# Side-chain changes in a nanobody designed against a DUF1330 protein

The target is a DUF1330 domain-containing protein from Bradyrhizobium.

Target sequence: MKTRYSVTLAMLAGFGLGAIAVQGLNAQATPPVYQVVEIEPSDMETYLKDYVPKAQAAIKSAGGKFLAAGGKTTTIEGEPPKPRIVIQQWDSVEKIKAYRDSAAFKELLPLRNKLAKFRSFAVEGLPQ

Starting nanobody, numbered sequentially along the chain: QVQLVESGGGSVQPGESLRLSCQASGRDVDLTYMAWYRQAPGKQRELVARISYDRYKTYGDSAWGRFTISRDNTRNTVYLQMTSLNVEDTAVYYCNGINEHWRKPGPFPIYWGRGTQVTVSS

Predicted complex (target, then binder):
């Protein structure tokens, strides 16, 4: 009895968006998260040469995907952003925290702290 | 390939002002970061000021609010306005440029000018 109602109930609200389990529903994967990183290097050349390649390799190996990394910005309104902006896609905040706890990140910490100031935060993505 | 050419150096007395210019020429001249460095005799080269393409400014300790960096992206030129110069500002001033673009993997191109001498003497 209950199983039949579950199948029929889903047809109304989610018909166009895969809410119906019988029809191979795939409306909702867990949304990704986006980490926005604002970076102010103390020595831009050394930061880009010595830190960035190592950090990008470690982040990619940990499951981070770069959507933007050091591209030119155009201020639309307000103050210009920090000199370097990075946007990464991750599966979850837990994956970001796991990277931050990893041996790979900890190995890079002395160089990271020497070469730049960082401010970062994650924002939940929209469902795809 | 980018060439950076500095101008505006020279000899001045303490308290006077100078304006340095650096023009980028060649291909891909819309440099992501431009900067002024200086090297006094017997000292290490130090950052004076850096400016992003979007004109976020960073000043080194030596600038002490006396120097202002700016850039004109239509002319591919960076400027350093120096005021209240003193003898400790005597150095060769170097223009620096970095192009961080997404089109190619690998190291980002980094460019240096040949430098321009600034001499402050009483």
């Amino acid at each position: 009895m209950k199983t039949r109602y579950s199948v029929t109930l889903a047809m109304l609200a989610g018909f166009g968006l895969g809410a119906i389990a019988v029809q191979g529903l795939n409306a909702q994967a867990t949304p990704p998260v986006y980490q926005v990183v604002e970076i102010e290097p103390s020595d831009m050349e050394t930061y880009l040469k010595d830190y960035v390649p190592k950090a990008q390799a470690a982040i990619k190996s940990a499951g981070g995907k770069f959507l933007a990394a050091g591209g030119k910005t155009t201020t639309i309104e307000g103050e210009p952003p920090k000199p370097r902006i990075v946007i990464q896609q991750w599966d979850s905040v837990e994956k970001i925290k796991a990277y931050r706890d990893s041996a790979a990140f900890k190995e890079l910490l002395p160089l990271r702290n020497k070469l730049a100031k960082f401010r970062s935060f994650a924002v939940e993505g929209l469902p795809q | 390939q980018v060439q950076l050419v500095e101008s505006g150096g020279g000899s001045v007395q303490p308290g006077e002002s100078l304006r340095l210019s650096c023009q980028a020429s060649g291909r891909d001249v819309d440099l992501t970061y431009m900067a002024w460095y200086r090297q006094a005799p017997g000292k290490q080269r130090e950052l004076v000021a850096r400016i992003s393409y979007d004109r976020y400014k960073t000043y080194g300790d030596s600038a002490w609010g006396r120097f202002t960096i700016s850039r004109d992206n239509t002319r591919n030129t960076v400027y350093l306005q120096m005021t209240s110069l003193n003898v400790e500002d005597t150095a060769v001033y170097y223009c620096n440029g970095i192009n961080e673009h997404w089109r190619k993997p690998g190291p980002f191109p980094i460019y240096w000018g040949r430098g321009t001498q600034v001499t402050v003497s009483s």

All structures and effects on binding described here are computed predictions, not laboratory measurements.

1. The predicted effect of N96→Y/I98→H on binding is strongly detrimental relative to the starting design, the initial reference. In the binder's CDR3 loop, I98 lies against target helix residues M44, E45 and L48, of which histidine retains only L48. Y96 gains contact with M44, but binder Y56 loses its hydrogen bond to target E40. Poorer nonpolar packing is a plausible cause, though either change could be responsible.

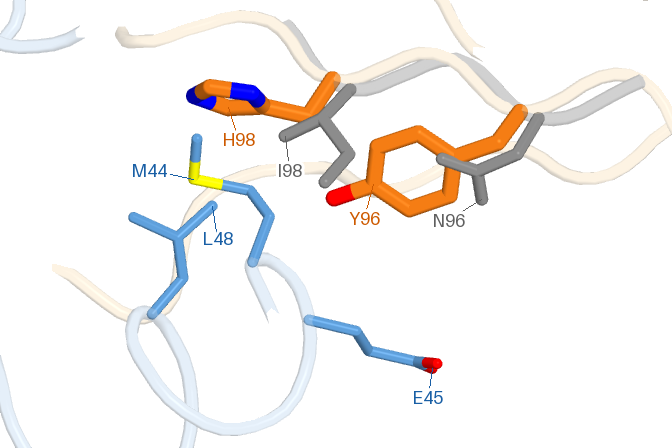
N96→Y/I98→H beside target M44, E45 and L48, with old side chains in gray, new ones in orange and target residues in blue. In every panel, a dashed line is a polar contact in that particular model; the text goes by what most predictions agree on, which may be fewer bonds.

2. For I110→M in CDR3, the computed binding verdict is neutral, and the reference stands. Methionine rests against target E45 as isoleucine does, while binder I98 loses touch with E45. The longer side chain seems to add nothing.

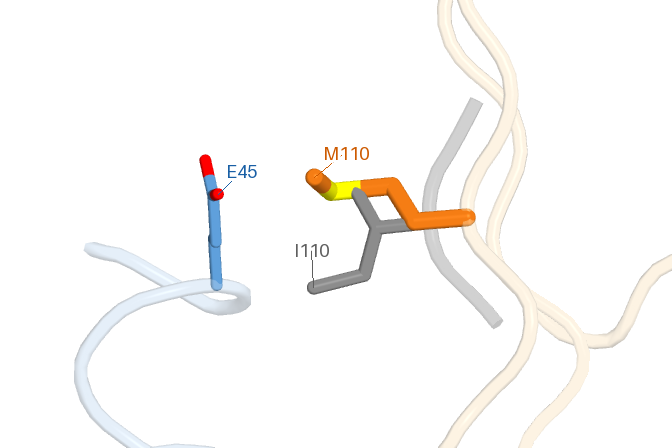
I110→M beside target E45.

3. With Y56→L in CDR2, the binder is predicted to underperform the reference by a wide margin. Tyrosine hydrogen-bonds to target E40 and K82 and lies against P83. Leucine has neither the hydroxyl nor the flat ring, which may explain the loss, although the mutant cannot be placed reliably on the target.

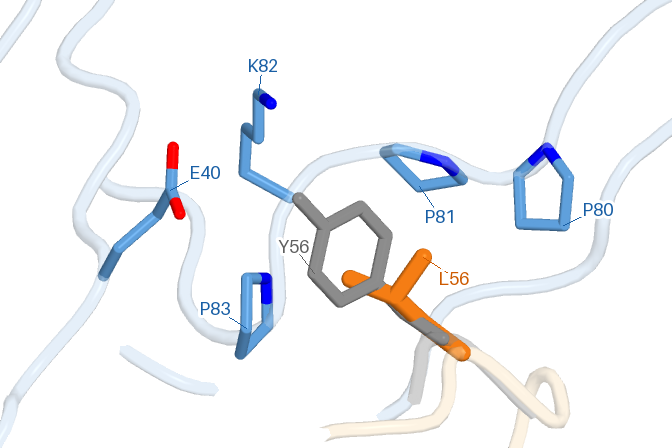
Y56→L with target E40 and P80 to P83.

4. The modelled effect of I110→V on binding is favorable, and this mutant becomes the reference. Valine keeps the contact with target E45, and binder Y56 now also reaches target P81. A smaller branched residue may let the binder settle more closely.

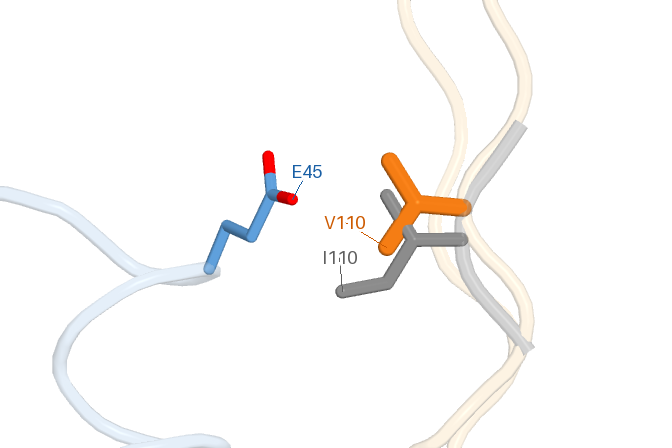
I110→V next to target E45.

5. For R55→G in CDR2, the predicted verdict is neutral, and the change is not kept. Both residues only graze target P80, so the arginine's length and charge appear dispensable.

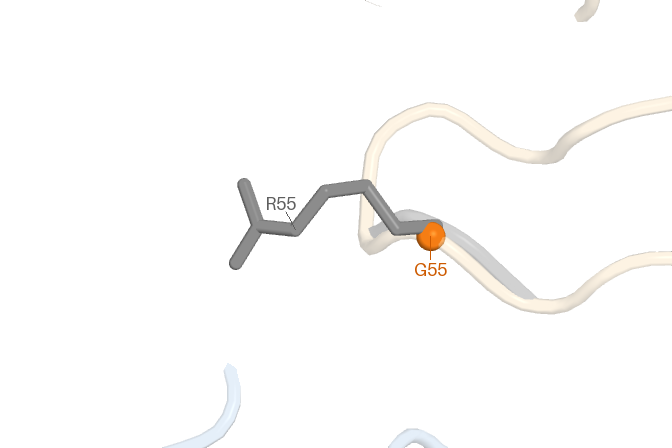
R55→G, with no target residue near enough to draw.

6. Carrying Y33→F/R50→F/Y56→E, the binder is expected to fall far short of the reference. F33 in CDR1 keeps its contacts with target M44 and P83 and adds R84. F50 in CDR2 gains packing but cannot replace arginine's hydrogen bond to the target P41 backbone. E56 loses the bonds to target E40 and K82 and brings a like charge toward E40. Added packing apparently fails to offset the lost polar contacts.

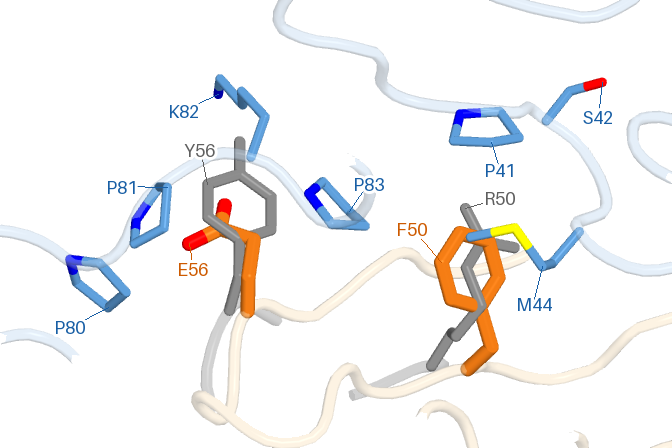
R50→F/Y56→E among target P41, M44, K82 and P83.

7. The computed effect of L31→F/K104→E/G106→P on binding is favorable, and all three changes enter the reference. Binder positions 31 and 104 have no lasting target contact before or after. P106 just brushes target P53, and binder Y33 gains contact with target L48. Proline may stiffen CDR3, but the contacts do not clearly explain the gain.

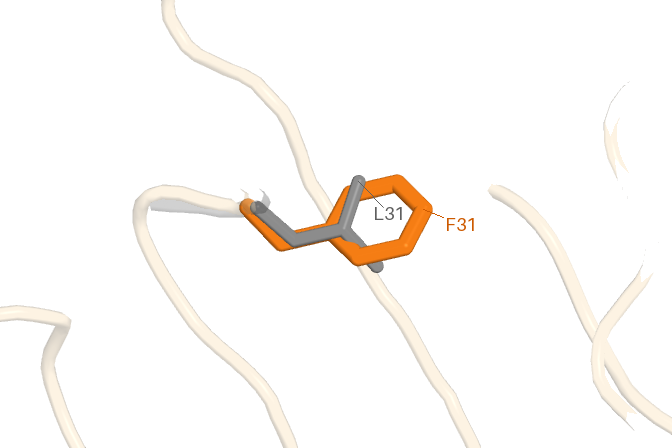
L31→F, with no target residue close enough to show.

8. For Y53→E/F108→D/V110→R, the predicted verdict is strongly unfavorable. In the reference these residues meet target K72, L48 and E45 respectively, whereas the mutant has no dependable binding arrangement. Putting a carboxylate beside nonpolar L48 is a likely cost, but three new charges arrive together and none can be singled out.

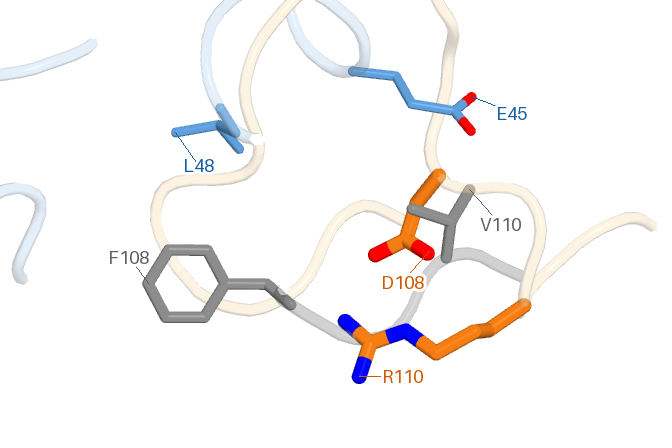
F108→D/V110→R laid onto the earlier design's pose, beside target E45 and L48.

9. With T32→N/P109→E, the binder is predicted to outperform the reference and replaces it. In CDR1, T32 only skims the target, whereas N32 hydrogen-bonds to the backbone of target G70 and rests against K72. Binder position 109 makes no steady contact in either form. Binder E100 and F108 gain contacts with target L48 and K49 respectively, while binder Y33 leaves L48. The new hydrogen bond plausibly contributes, though N32 is not tested alone.

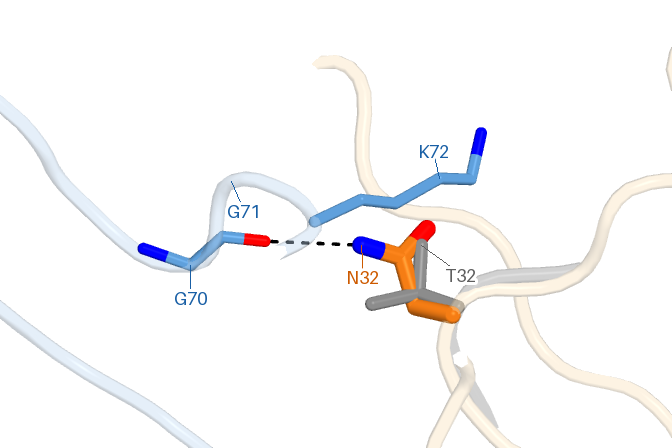
T32→N beside target G70, G71 and K72.

10. The modelled effect of D30→K/Y33→L/D54→Y on binding is severely detrimental. In the reference, D30 forms a salt bridge with target K72, Y33 covers target M44 and P83, and D54 hydrogen-bonds to target T73 and T75. The mutant's placement is uncertain, so repulsion between the lysines and crowding at position 54 remain inferences.

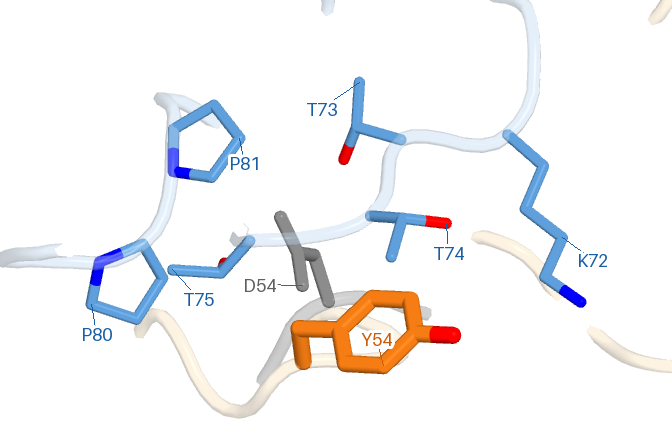
D54→Y with target K72 to T75, P80 and P81.

11. For D54→E in CDR2, the computed verdict is strongly unfavorable. Glutamate still bonds to target T75 but loses the hydrogen bond to T73 and the contact with P80. Nearby, binder S52 and Y56 part from target P83 and P81 respectively. Since the charge is unchanged, the extra methylene probably makes the side chain too long for this site.

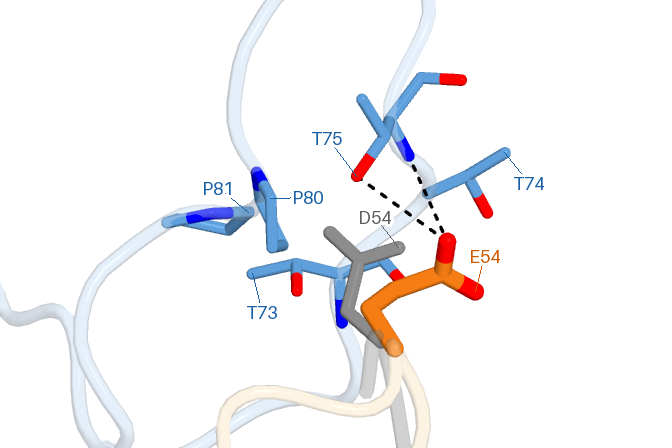
D54→E beside target T73, T74, T75 and P80.

12. Bearing D54→Q/T58→N/V110→R, the binder is expected to perform far below the reference. Q54 touches only target T73, without hydrogen bonding, and N58 loses threonine's bond to target E40. R110 gains a salt bridge with target E45, but binder I98 leaves M44 and E45, and binder R50 releases the target P41 backbone. The new ion pair seems unable to compensate.

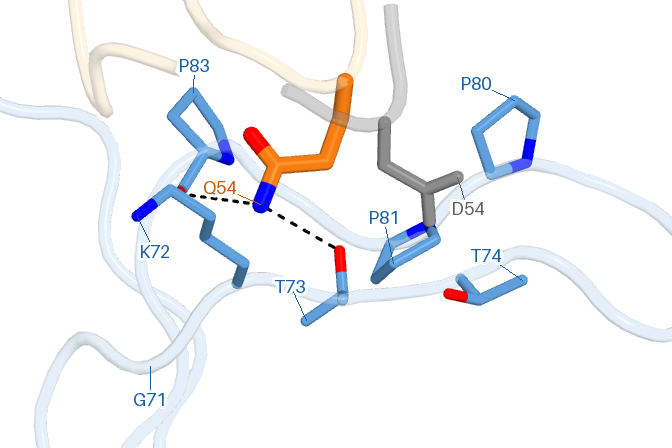
D54→Q near target G71 to T74, P80 and P83.

13. The predicted effect of D54→S/W102→G on binding is neutral, leaving the reference in place. Serine retains only the contact and hydrogen bond with target T73, while glycine removes tryptophan's CDR3 contacts with target L48, V52 and P53. Unless the changes offset each other, neither the charge nor the large ring is essential. Compared with glutamate, serine suggests that shortness and the T73 bond matter most at position 54.

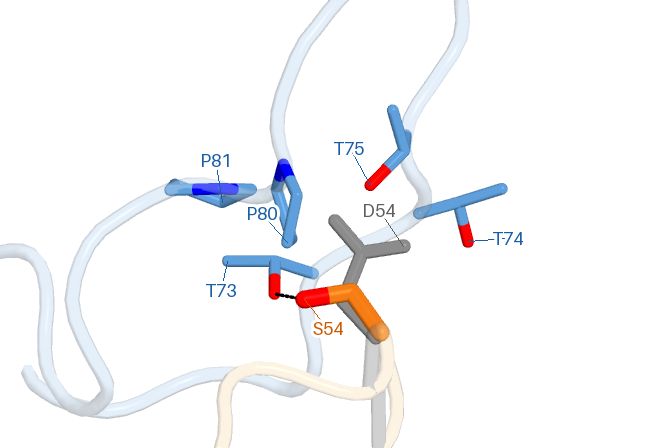
D54→S beside target T73 to T75, P80 and P81.

14. For N32→I/I98→K, the modelled verdict is strongly unfavorable. I32 stays against target K72, but its side chain cannot bond to the G70 backbone. K98 keeps target E45 and loses M44, while binder V110 separates from E45. The missing hydrogen bond, the lost nonpolar contact or both could account for the decline.

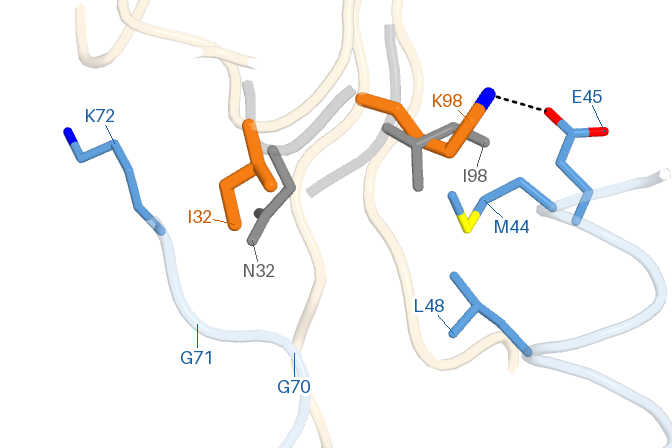
N32→I/I98→K with target M44, E45, G70 and K72.

15. With Y53→S in CDR2, the binder is predicted to perform like the reference, which is retained. Tyrosine leans on target K72, whereas serine scarcely reaches K72 or T73. The ring appears expendable, although a new hydrogen bond from binder Y37 to target D43 may compensate.

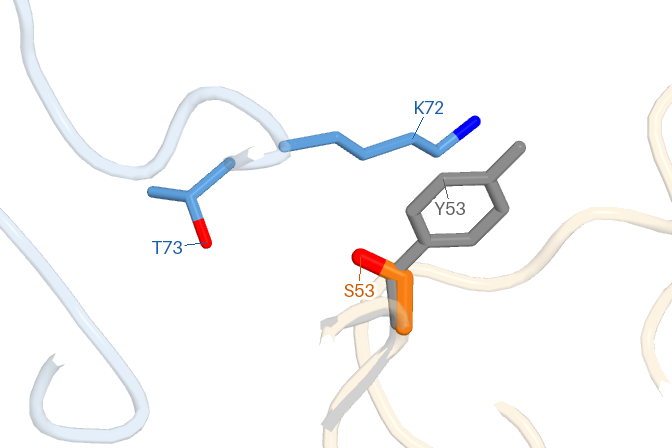
Y53→S next to target K72 and T73.

16. The computed effect of R50→K/Y53→E/Y56→F on binding is strongly detrimental. K50 bonds to the target backbone at P41 and S42 but leaves M44. E53 forms a salt bridge with target K72, while the backbone hydrogen bonds linking binder D30 to K72 and binder N32 to target G70 disappear. F56 keeps most of its packing but lacks the hydroxyl that bonds to target E40 and K82. That loss and the disturbance of CDR1 are both plausible causes.

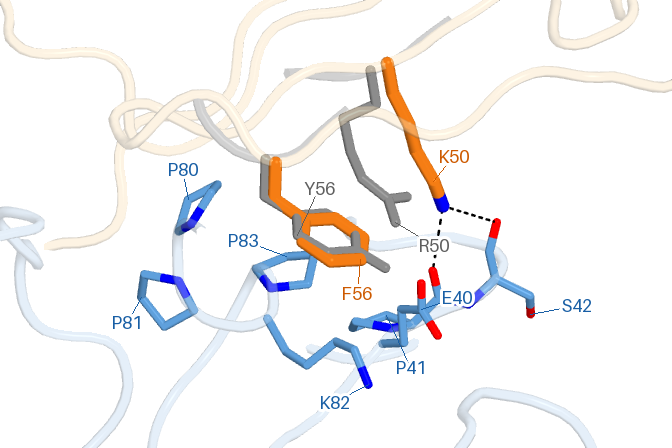
R50→K/Y56→F among target E40, P41, S42, K82 and P83.

17. For D54→Y/V110→F, the predicted verdict is heavily unfavorable. Bulky rings replace compact residues that meet target T73 to T75 and E45 respectively, and no trustworthy complex emerges. Crowding at position 54 would agree with the glutamate and glutamine mutants, though F110 may contribute.

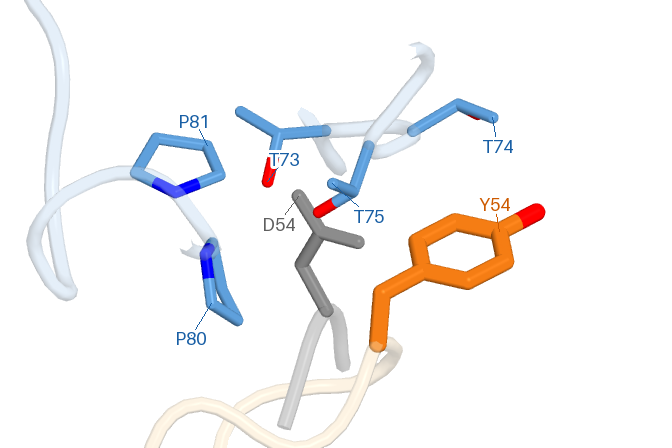
D54→Y with target T73 to T75, P80 and P81.

18. Carrying R50→L/R55→Y/I98→N, the binder is expected to trail the reference by a large margin. L50 touches target M44 and P83 but forfeits the P41 backbone bond, and N98 makes only glancing contact with the target helix. Y55 remains peripheral, while binder Y56 loses its bond to target K82. Positions 50 and 98 are the likelier sources of the loss.

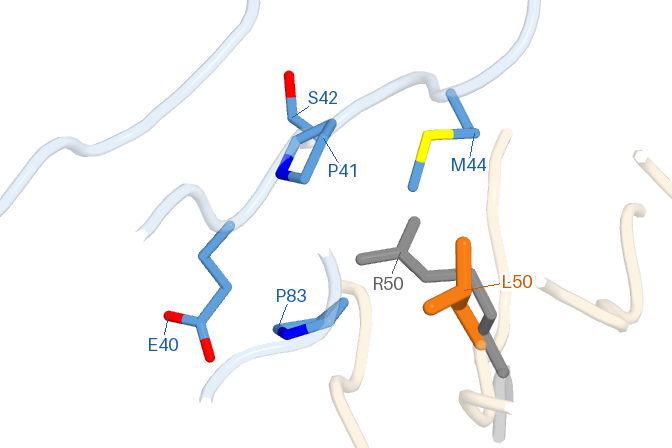
R50→L near target E40, P41, M44 and P83.

The best design overall is mutant 9, which carries L31→F/T32→N/K104→E/G106→P/P109→E/I110→V. Its interface is modelled with confidence, and it is predicted to bind far better than the starting nanobody.

Final sequence: QVQLVESGGGSVQPGESLRLSCQASGRDVDFNYMAWYRQAPGKQRELVARISYDRYKTYGDSAWGRFTISRDNTRNTVYLQMTSLNVEDTAVYYCNGINEHWREPPPFEVYWGRGTQVTVSS

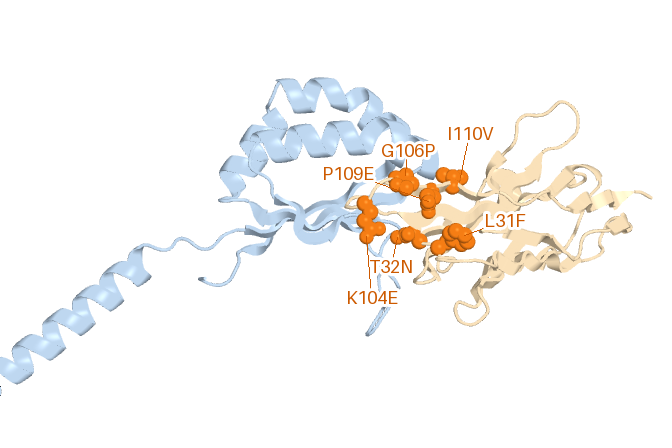
The final complex, with the target in pale blue, the binder in pale orange and side chains that differ from the start as orange spheres.

The predictions most clearly favor two binder features: a short hydrogen-bonding residue at 54, aspartate or perhaps serine, facing target T73, and tyrosine at 56, bridging target E40 and K82. Valine is preferred at 110, against target E45. Evidence from combined changes also supports binder D30 and N32 along the target's G70 to K72 loop, R50 at the target P41 backbone, and the nonpolar surfaces of Y33, I98 and F108 over target M44 and L48. Binder positions 53, 55 and possibly 102 tolerate small residues. The predictions disfavor longer or bulkier side chains at 54, loss of the tyrosine at 56, polar replacements at 98, and new salt bridges that come at the expense of existing hydrogen bonds and packing.